# Substitutions in an antibody Fv directed at a Christensenella transcriptional regulatory protein

This site on a transcriptional regulatory protein from Christensenella posed a mixed chemical problem. Nonpolar and aromatic side chains lay among acidic and basic ones, so a binder had to cover an oily helical surface while accommodating the charges around it. All structures and binding outcomes described here were computed, and none was measured.

Target sequence: MGGWVPAIKRRKDGTFMRIMVDNLAVDIDNRTVRRGDEDIRLTAKEYEVLKYLALHKDKIVSRAELLEHVWDCDYDCFSNVVDVYIRFLRAKIDDGHQKKLIKTFRKQGYSLTA

Starting Fv: VH: QVQLQESGPGLVKPSETLSLTCTVSGFPLSTSMVHWVRQAPGKGLEWLGVIDASGTQLYNTPFTSRLTISVDTSKNQFSLKLSSVTAADTAVYYCARKDAPPHLHWGQGTLVTVSS VL: EIVLTQSPDFQSVTPKEKVTITCRASQSVGSDLHWYQQKPDQSPKLLIKHSKELDSGIPSRFSGSGSGTDFTLTINSLEAEDAATYYCQQSENLLFTFGQGTKLEIK

Co-folded model of the target and the binder:
């Protein structure tokens, strides 16, 4: 009895329920995150950053775009808060794994991609 | 094995610049962020800012005009400078390393007194 | 800014009694609330992470509970070595903030 996991699991109306990037699973409905067999605990803000990247997987998301959609500019718009939260996410998702899923594209932004 | 050791002058005159260093050992800098926290005598803990090994930093809002946090990776040192100090800046200053939130490994702290 | 308000500010307690300390957040922090113990002339030490998870090596007499805005640290049978100041800290949003502290003394 072999198992398989679809890359994206959709609802009847076509909306996403779960997004896969390699062995990273972002469950939109339950707001849970796993990498392989490991449950990953995120703060609400960390989760919102990861969800936005996952909804735009394989695309580059700018710092300005992340600030606009995850923060209401509660911080100074020149703040490095995005970069700090990317480091937080890397510590929980990528560190300790050979394959890194959060990529930096200098002067353009960040991407969640295999 | 992880160690953080703060060092600094102990006494600083009003209006001058407070300078501290935090020497880190036992862990690669590239995987860590260092936080600075202070505690005025008899008071609570106040978060000042954070920096990583690449020099990316974020300061608590009241300190943006006076605070500089920096890193010298060749010496495994993080530095804090606070300009234009007053008696209100008298505190124990801690550096702390964060591997993954919320866990902090704290240095032992260093008292800085601002007095004539 | 998320303000954390602890209660009480100070409590004098007898060994082996149960002690309860509360922390209230000005807005929800989910379960991203942590507890530290600080003894005189020492740096803070992590006790409880994520509201209720004991850190490695922390005695089981310590426990935490709560979510959202209301949190509790409990010491079920106070030991003399537990005389210290206790702080809550939130990590929900980066400008980390601490509660003002609760000082426990032994009668």
């Amino acid at each position: 009895m072999g198992g398989w996991v679809p890359a994206i699991k959709r609802r009847k109306d076509g909306t996403f329920m779960r997004i896969m990037v390699d062995n990273l699973a972002v469950d939109i409905d339950n707001r849970t995150v796993r990498r392989g067999d490991e449950d990953i605990r995120l703060t609400a803000k960390e989760y919102e950053v990861l969800k936005y990247l996952a909804l735009h997987k394989d695309k580059i998301v700018s710092r300005a775009e992340l600030l606009e959609h995850v923060w209401d500019c509660d911080y100074d718009c020149f703040s490095n808060v995005v970069d700090v939260y990317i480091r937080f996410l890397r510590a929980k998702i990528d560190d300790g794994h050979q394959k890194k899923l959060i990529k930096t594209f200098r002067k353009q932004g960040y991407s969640l991609t295999a | 094995q992880v160690q953080l050791q703060e060092s600094g002058p102990g006494l600083v005159k009003p209006s001058e610049t407070l300078s501290l260093t935090c020497t880190v050992s036992g862990f690669p800098l590239s995987t860590s962020m260092v936080h600075w926290v202070r505690q005025a005598p008899g008071k609570g803990l106040e978060w000042l800012g954070v920096i990583d090994a690449s020099g990316t930093q974020l300061y608590n809002t009241p300190f943006t005009s006076r605070l500089t946090i920096s890193v010298d990776t060749s010496k495994n040192q993080f530095s804090l400078k606070l300009s234009s100090v007053t008696a209100a800046d008298t505190a124990v200053y801690y550096c702390a390393r964060k591997d993954a939130p919320p866990h902090l490994h704290w240095g032992q702290g260093t008292l800085v007194t601002v007095s004539s | 800014e998320i303000v954390l308000t602890q209660s009480p500010d100070f409590q004098s307690v007898t060994p082996k009694e149960k002690v309860t300390i509360t922390c209230r957040a000005s807005q929800s922090v989910g379960s991203d609330l942590h507890w530290y113990q600080q003894k005189p002339d020492q740096s803070p030490k992590l006790l409880i992470k994520h509201s209720k998870e004991l850190d490695s090596g922390i005695p089981s007499r310590f426990s935490g509970s709560g979510s959202g805005t209301d949190f509790t640290l409990t010491i079920n049978s106070l030991e003399a070595e537990d005389a210290a100041t206790y702080y809550c800290q939130q990590s929900e949003n980066l400008l980390f903030t601490f509660g003002q502290g609760t000082k426990l003394e032994i009668k």

Numbering runs sequentially along each chain rather than by an antibody scheme. Binder residues are labelled heavy or light, and all substitutions were in the binder. Each step was compared with the parent, the best design up to that point.

In the starting model, heavy M33 lay against target V84, R87 and F88, and light L94 against target V84, Y85 and F88. Light E53 formed a salt bridge with target R41, and light E92 hydrogen-bonded to the backbone of target A44.

## Step 1: heavy M33I/light S91Y

Predicted engagement of the target by the heavy M33I/light S91Y variant waned. Heavy M33 in CDR-H1 had covered target V84, R87 and F88, whereas light S91 in CDR-L3 had only grazed target T43. The variant could not be placed reliably, and the effects of the two substitutions could not be separated. Neither was kept.

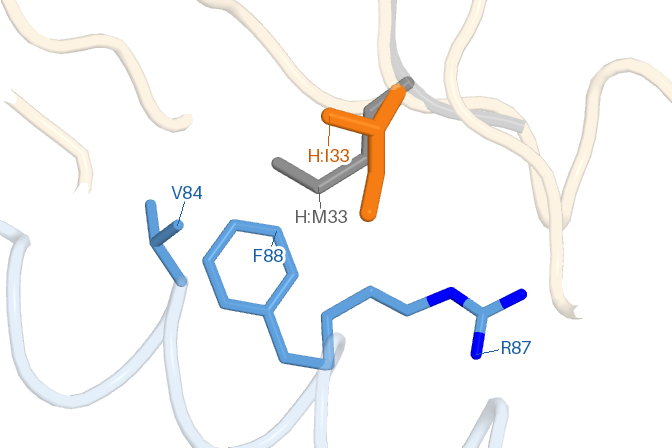
Heavy M33I laid onto the parent's pose, with the old side chain gray, the new one orange, and target V84, R87 and F88 blue. These views use one predicted model apiece and draw its polar contacts as dashes; the discussion ignores those that don't recur across predictions.

## Step 2: light E53D/S91M

Against the parent, light E53D/S91M was predicted to give a poorer binder. No dependable pose emerged. The shorter aspartate in CDR-L2 may have strained the salt bridge to target R41, or methionine may have been too large beside target T43. The starting design remained the parent.

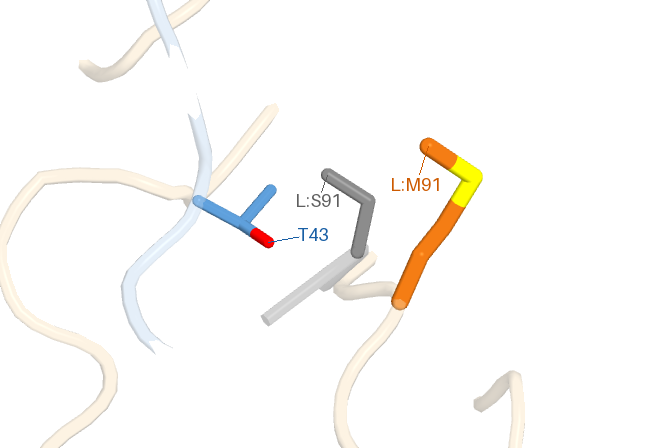
Light S91M laid onto the parent's pose, near target T43.

## Step 3: light E92N

The light E92N form was computed to grip the target about as tightly as the parent. Asparagine gave up the backbone hydrogen bond to target A44 and only brushed target A44, K45 and Y85. A new hydrogen bond from light N93 to target W71 may have compensated. The substitution was not adopted at this step.

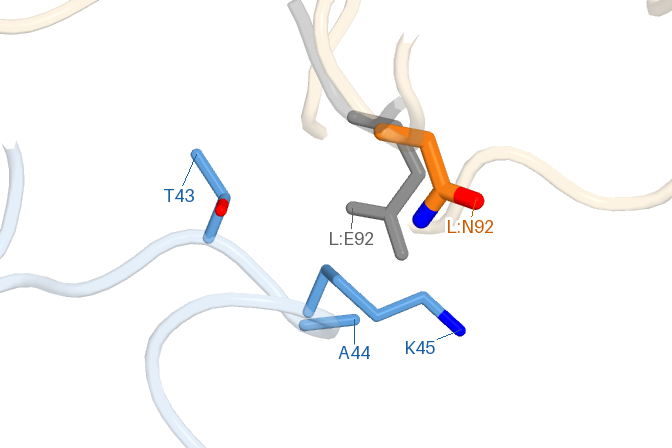
Light E92N with target T43, A44 and K45.

## Step 4: heavy M33I/P102S

The pair modeled here was heavy M33I/P102S, and it appeared to enhance binding. Isoleucine kept methionine's packing against target R87 and F88, though not V84. Neither proline nor serine at heavy 102, in CDR-H3, made a lasting contact. The contacts did not explain the gain or assign it to either substitution. This variant became the parent.

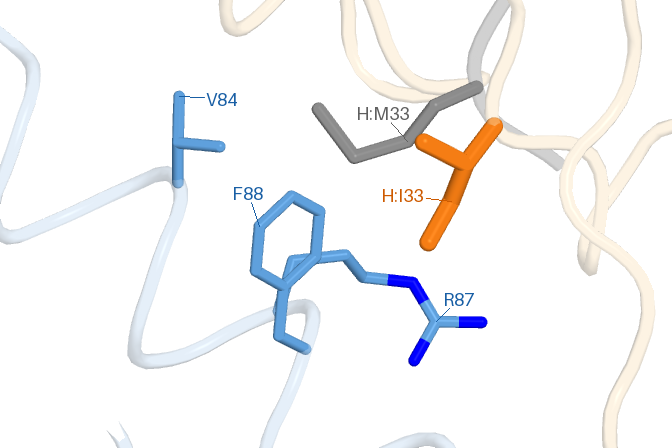
Heavy M33I with target V84, R87 and F88.

## Step 5: light E92H

Modeled engagement of the target weakened with light E92H. Glutamate had rested against target A44 and bonded to its backbone, whereas the histidine variant had no reliable pose. A rigid imidazole ring may have fitted poorly against this stretch of main chain. The parent was retained.

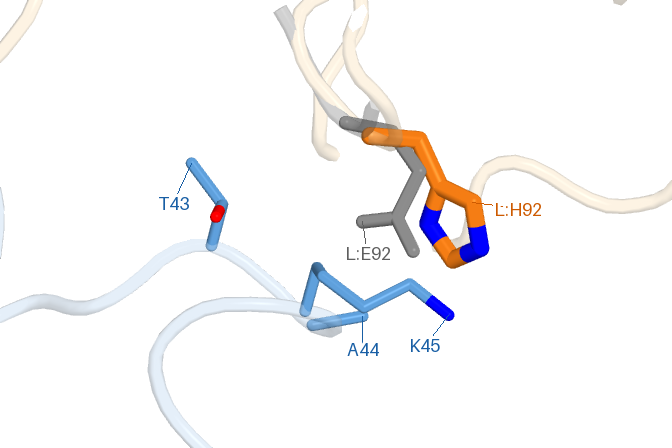
Light E92H with target T43, A44 and K45.

## Step 6: heavy A100R/P101D/light E92N

Relative to the parent, heavy A100R/P101D/light E92N was predicted to yield a better binder. Heavy A100 had made no steady contact, but the longer arginine hydrogen-bonded to the backbone of target A91. Heavy 101 had no persistent partner before or after. Light N92 again traded the bond to target A44 for glancing contacts, while heavy T56 gained packing against target V84.

Because light E92N alone had been neutral in an earlier parent, the CDR-H3 pair was the likelier source of the gain. All three were carried forward.

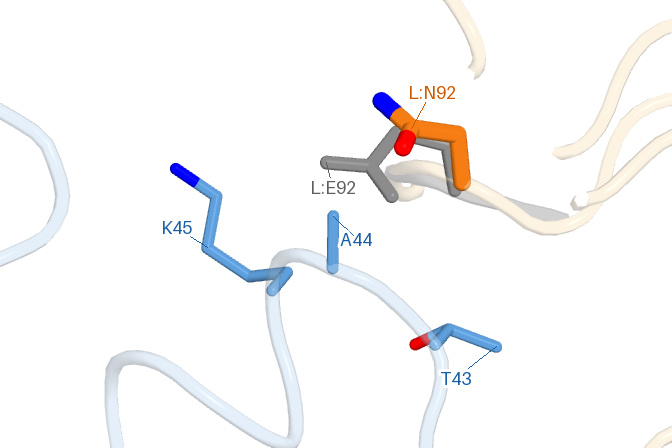
Light E92N beside target T43, A44 and K45.

## Step 7: heavy L58P/R100Y/light N92P

The heavy L58P/R100Y/light N92P form was predicted to hold the target far less tightly. It could not be positioned with confidence. Heavy L58 in CDR-H2 had skimmed target N80, V81 and V84, and light N92 had skimmed target T43 to K45 and Y85. Prolines may have distorted both loops, and tyrosine replaced the arginine that had reached target A91. The variant was discarded.

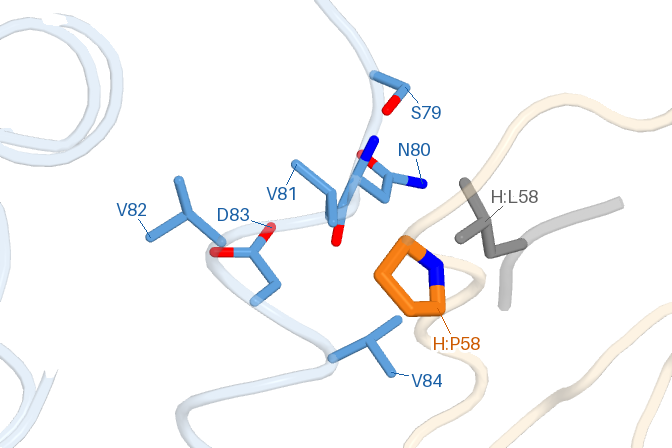
Heavy L58P laid onto the parent's pose, with target S79 through V84.

## Step 8: heavy L58F

Heavy L58F was modeled alone, and it appeared to impair binding severely. Leucine had touched target N80, V81 and V84 only lightly, yet its replacement left no trustworthy pose. Both residues are hydrophobic, so the size or flat shape of the ring was the probable difficulty. Leucine was kept.

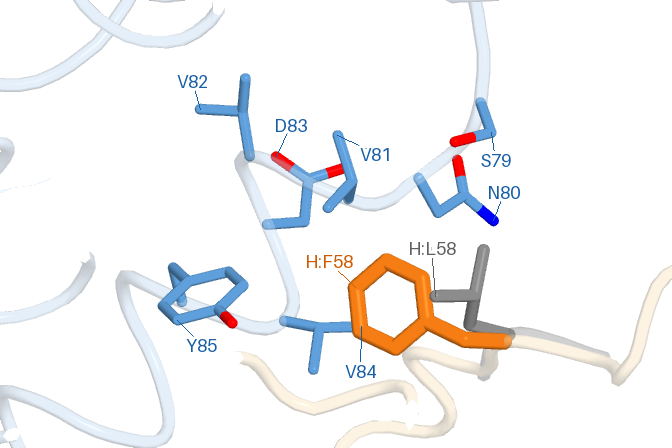
Heavy L58F laid onto the parent's pose, with target S79 through Y85.

## Step 9: heavy T56I/Q57K/H103I

Computed engagement by the heavy T56I/Q57K/H103I variant intensified. Heavy I56 lay against target D83 and V84, as threonine had, and heavy K57 preserved a backbone hydrogen bond to target N80. Heavy 103 had no stable contact in either form, and light F96 lost its packing against target F88. Isoleucine may have suited the nonpolar target V84 better, but the contacts offered no clear explanation. All three entered the parent.

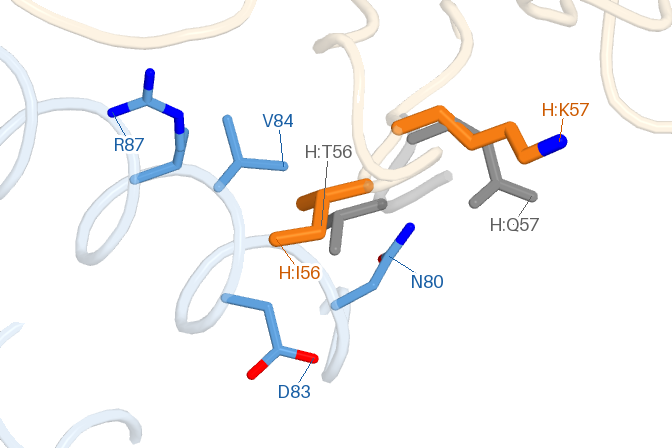
Heavy T56I/Q57K with target N80, D83, V84 and R87.

## Step 10: heavy K98P/light N93D

Compared with the parent, heavy K98P/light N93D was predicted to leave a poorer binder. Heavy K98 had formed a salt bridge with target E46 and leaned on target F88, despite the nearby like charge of target K92. Proline kept none of these contacts.

Light D93 gained a salt bridge to target K45, which asparagine had only brushed, and a hydrogen bond to target W71. Light L94 also picked up target V81. The lysine-to-proline change apparently outweighed these additions, and the pair was dropped.

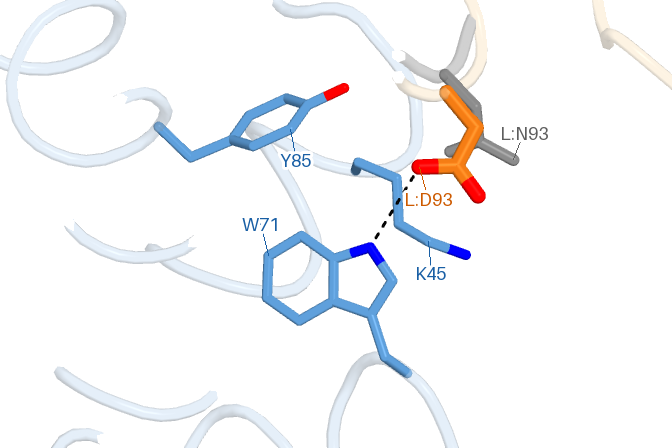
Light N93D with target K45, W71 and Y85.

## Step 11: heavy T31D/V34I/D101P

The heavy T31D/V34I/D101P form gripped the target less tightly in the prediction. Heavy T31 had grazed target R87 and D95, and aspartate put a like charge near the latter, a plausible source of repulsion. Heavy 34 made no steady contact either way, and proline at heavy 101 lost a faint contact with target R41. Although light L95 gained packing against target F78, the parent stood.

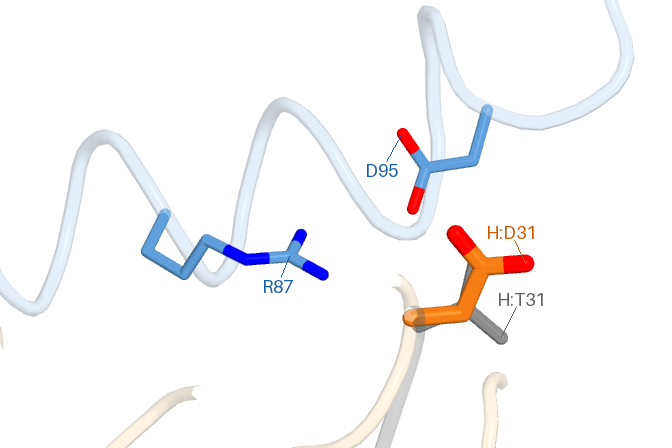
Heavy T31D with target R87 and D95.

## Step 12: heavy I33G/K98I/D101S

When heavy I33G/K98I/D101S was modeled, binding appeared greatly impaired. Glycine removed the packing against target R87 and F88, and isoleucine at heavy 98 lost both the target E46 salt bridge and its own contact with F88. Heavy S101 skimmed target R41 and K92 as aspartate had. Uncovering the aromatic ring and breaking the ion pair probably cost more than a new backbone hydrogen bond between heavy R100 and target K92 returned. Nothing was carried forward.

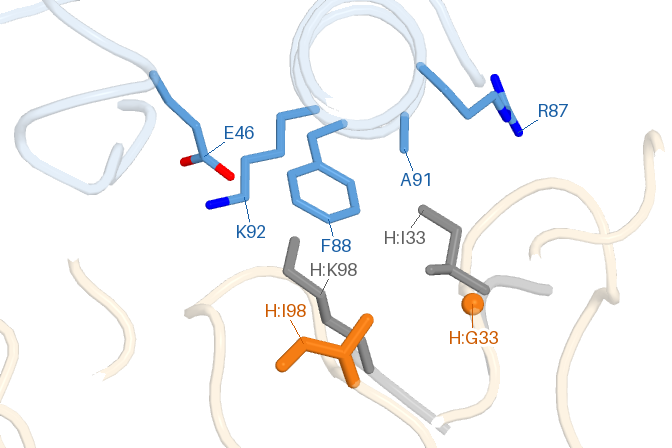
Heavy K98I/I33G with target E46, R87, F88, A91 and K92.

## Step 13: heavy V50I/L58F

Predicted engagement declined with heavy V50I/L58F. Marginal contacts became closer packing at both positions, heavy I50 against target V84 and F88, and heavy F58 against target N80 and V81. The contacts alone therefore did not explain the loss. Together with step 8, the result suggested that a ring at heavy 58 carried a steric cost even when it could be placed. The parent was unchanged.

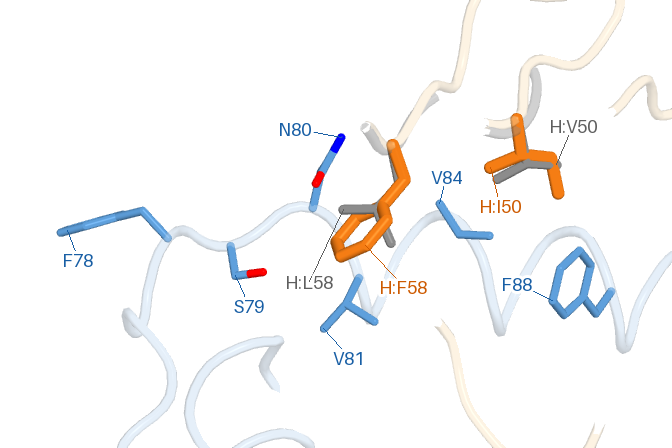
Heavy L58F/V50I with target F78, S79, N80, V81, V84 and F88.

## Step 14: light D32S

Against the parent, light D32S was predicted to produce a better binder. The CDR-L1 aspartate had pressed against target T43 and bonded to the backbone of target A44, whereas serine scarcely reached T43. Light N92, however, now hydrogen-bonded to the backbone of target A44 and K45 and made a backbone hydrogen bond to target Y85. The smaller, neutral residue seemingly allowed light N92 to settle against the helix. Serine was adopted.

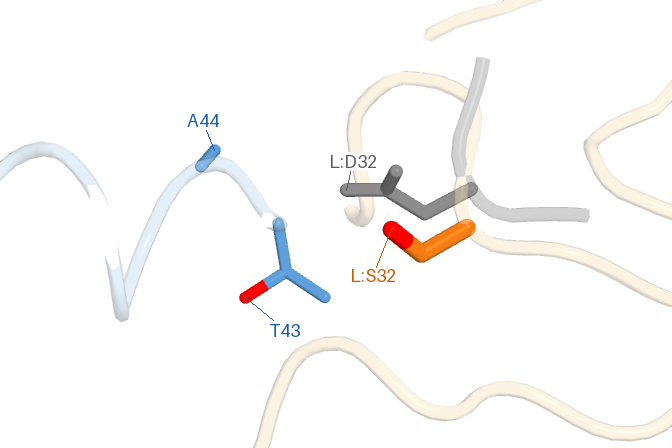
Light D32S with target T43 and A44.

## Step 15: light S91N/L95P

The light S91N/L95P form was computed to grip the target more tightly. Asparagine grazed target T43 as serine had, and proline gave up leucine's packing against target F78. Elsewhere, heavy T31 gained a backbone hydrogen bond to target R87, and heavy R100 lost its bond to target A91. Proline may have stiffened CDR-L3 in a useful shape, although the contacts left the cause unresolved. Both were kept.

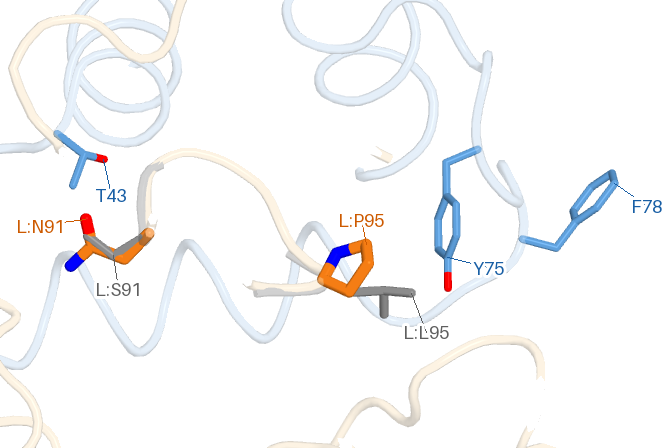
Light L95P/S91N with target T43, Y75 and F78.

## Step 16: heavy S30E/I56K/L58W

The combination modeled here was heavy S30E/I56K/L58W, and it appeared to weaken binding sharply. No reliable pose was obtained. Heavy S30 had hardly met target R87, but heavy I56 and L58 had together covered target N80, V81, D83 and V84. A charge and a bulky indole may have disrupted that fit. The variant was set aside.

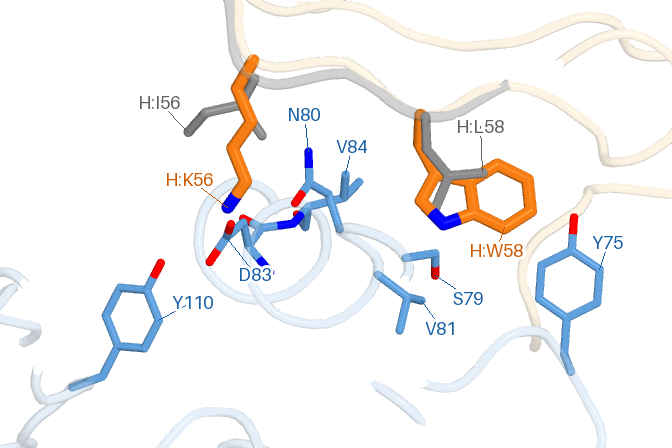
Heavy I56K/L58W laid onto the parent's pose, with target residues including N80, V81, D83 and V84.

## Step 17: heavy S30K/D52G

Expected engagement by the heavy S30K/D52G variant fell steeply. Heavy D52 had lain against target R87 and formed a salt bridge with it, and glycine did neither. Heavy K30, like serine, only brushed that arginine. Light H50 gained a hydrogen bond to target R41, but heavy K98 lost its bridge to target E46 and light N92 its bond to target K45, suggesting a wider disturbance. The parent was retained.

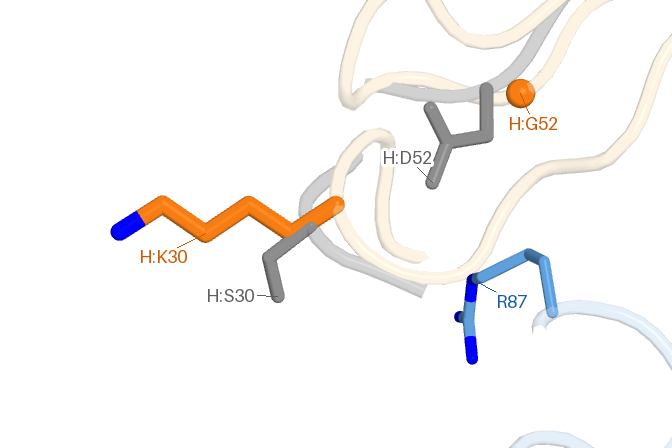
Heavy D52G/S30K with target R87.

## The resulting design

The best design was that of step 15, which carried heavy M33I/T56I/Q57K/A100R/P101D/P102S/H103I and light D32S/S91N/E92N/L95P. It was predicted to bind far better than the starting Fv, with a confidently modeled interface.

Final Fv: VH: QVQLQESGPGLVKPSETLSLTCTVSGFPLSTSIVHWVRQAPGKGLEWLGVIDASGIKLYNTPFTSRLTISVDTSKNQFSLKLSSVTAADTAVYYCARKDRDSILHWGQGTLVTVSS VL: EIVLTQSPDFQSVTPKEKVTITCRASQSVGSSLHWYQQKPDQSPKLLIKHSKELDSGIPSRFSGSGSGTDFTLTINSLEAEDAATYYCQQNNNLPFTFGQGTKLEIK

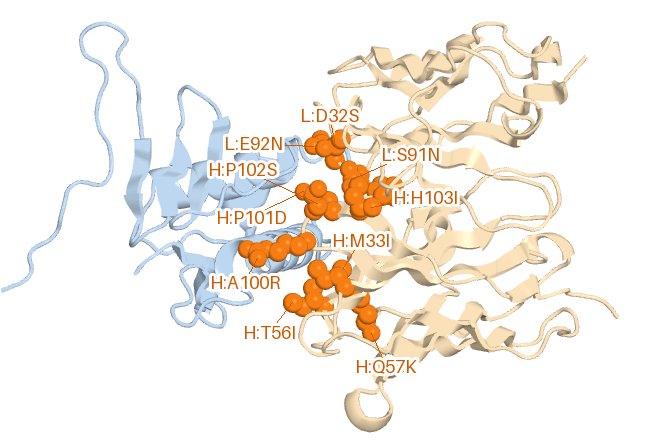
The whole final complex, with the target pale blue, the binder pale orange, and side chains that differ from the start as orange spheres.

The predictions favored medium-sized aliphatic side chains over the target surface around V84, Y85 and F88, supplied by heavy I33, V50, I56 and L58 and light L94. Complementary charges surrounded this core: heavy D52 paired with target R87, heavy K98 with target E46, heavy R100 with target E38, and both heavy D101 and light E53 with target R41. None of these ion pairs was tested in isolation. At the backbone of target A44 and K45, the favored arrangement was an amide at light 92 together with a small, neutral residue at light 32.

The clearest features to avoid, each supported by a single substitution, were an aromatic ring at heavy 58 and histidine at light 92. Combined substitutions also argued, less directly, against removing the side chain at heavy 33, losing the charges at heavy 52 and 98, placing an acid near target D95, or putting a large residue at light 91. Across the series, the predictions favored matched size and charge over additional contact alone.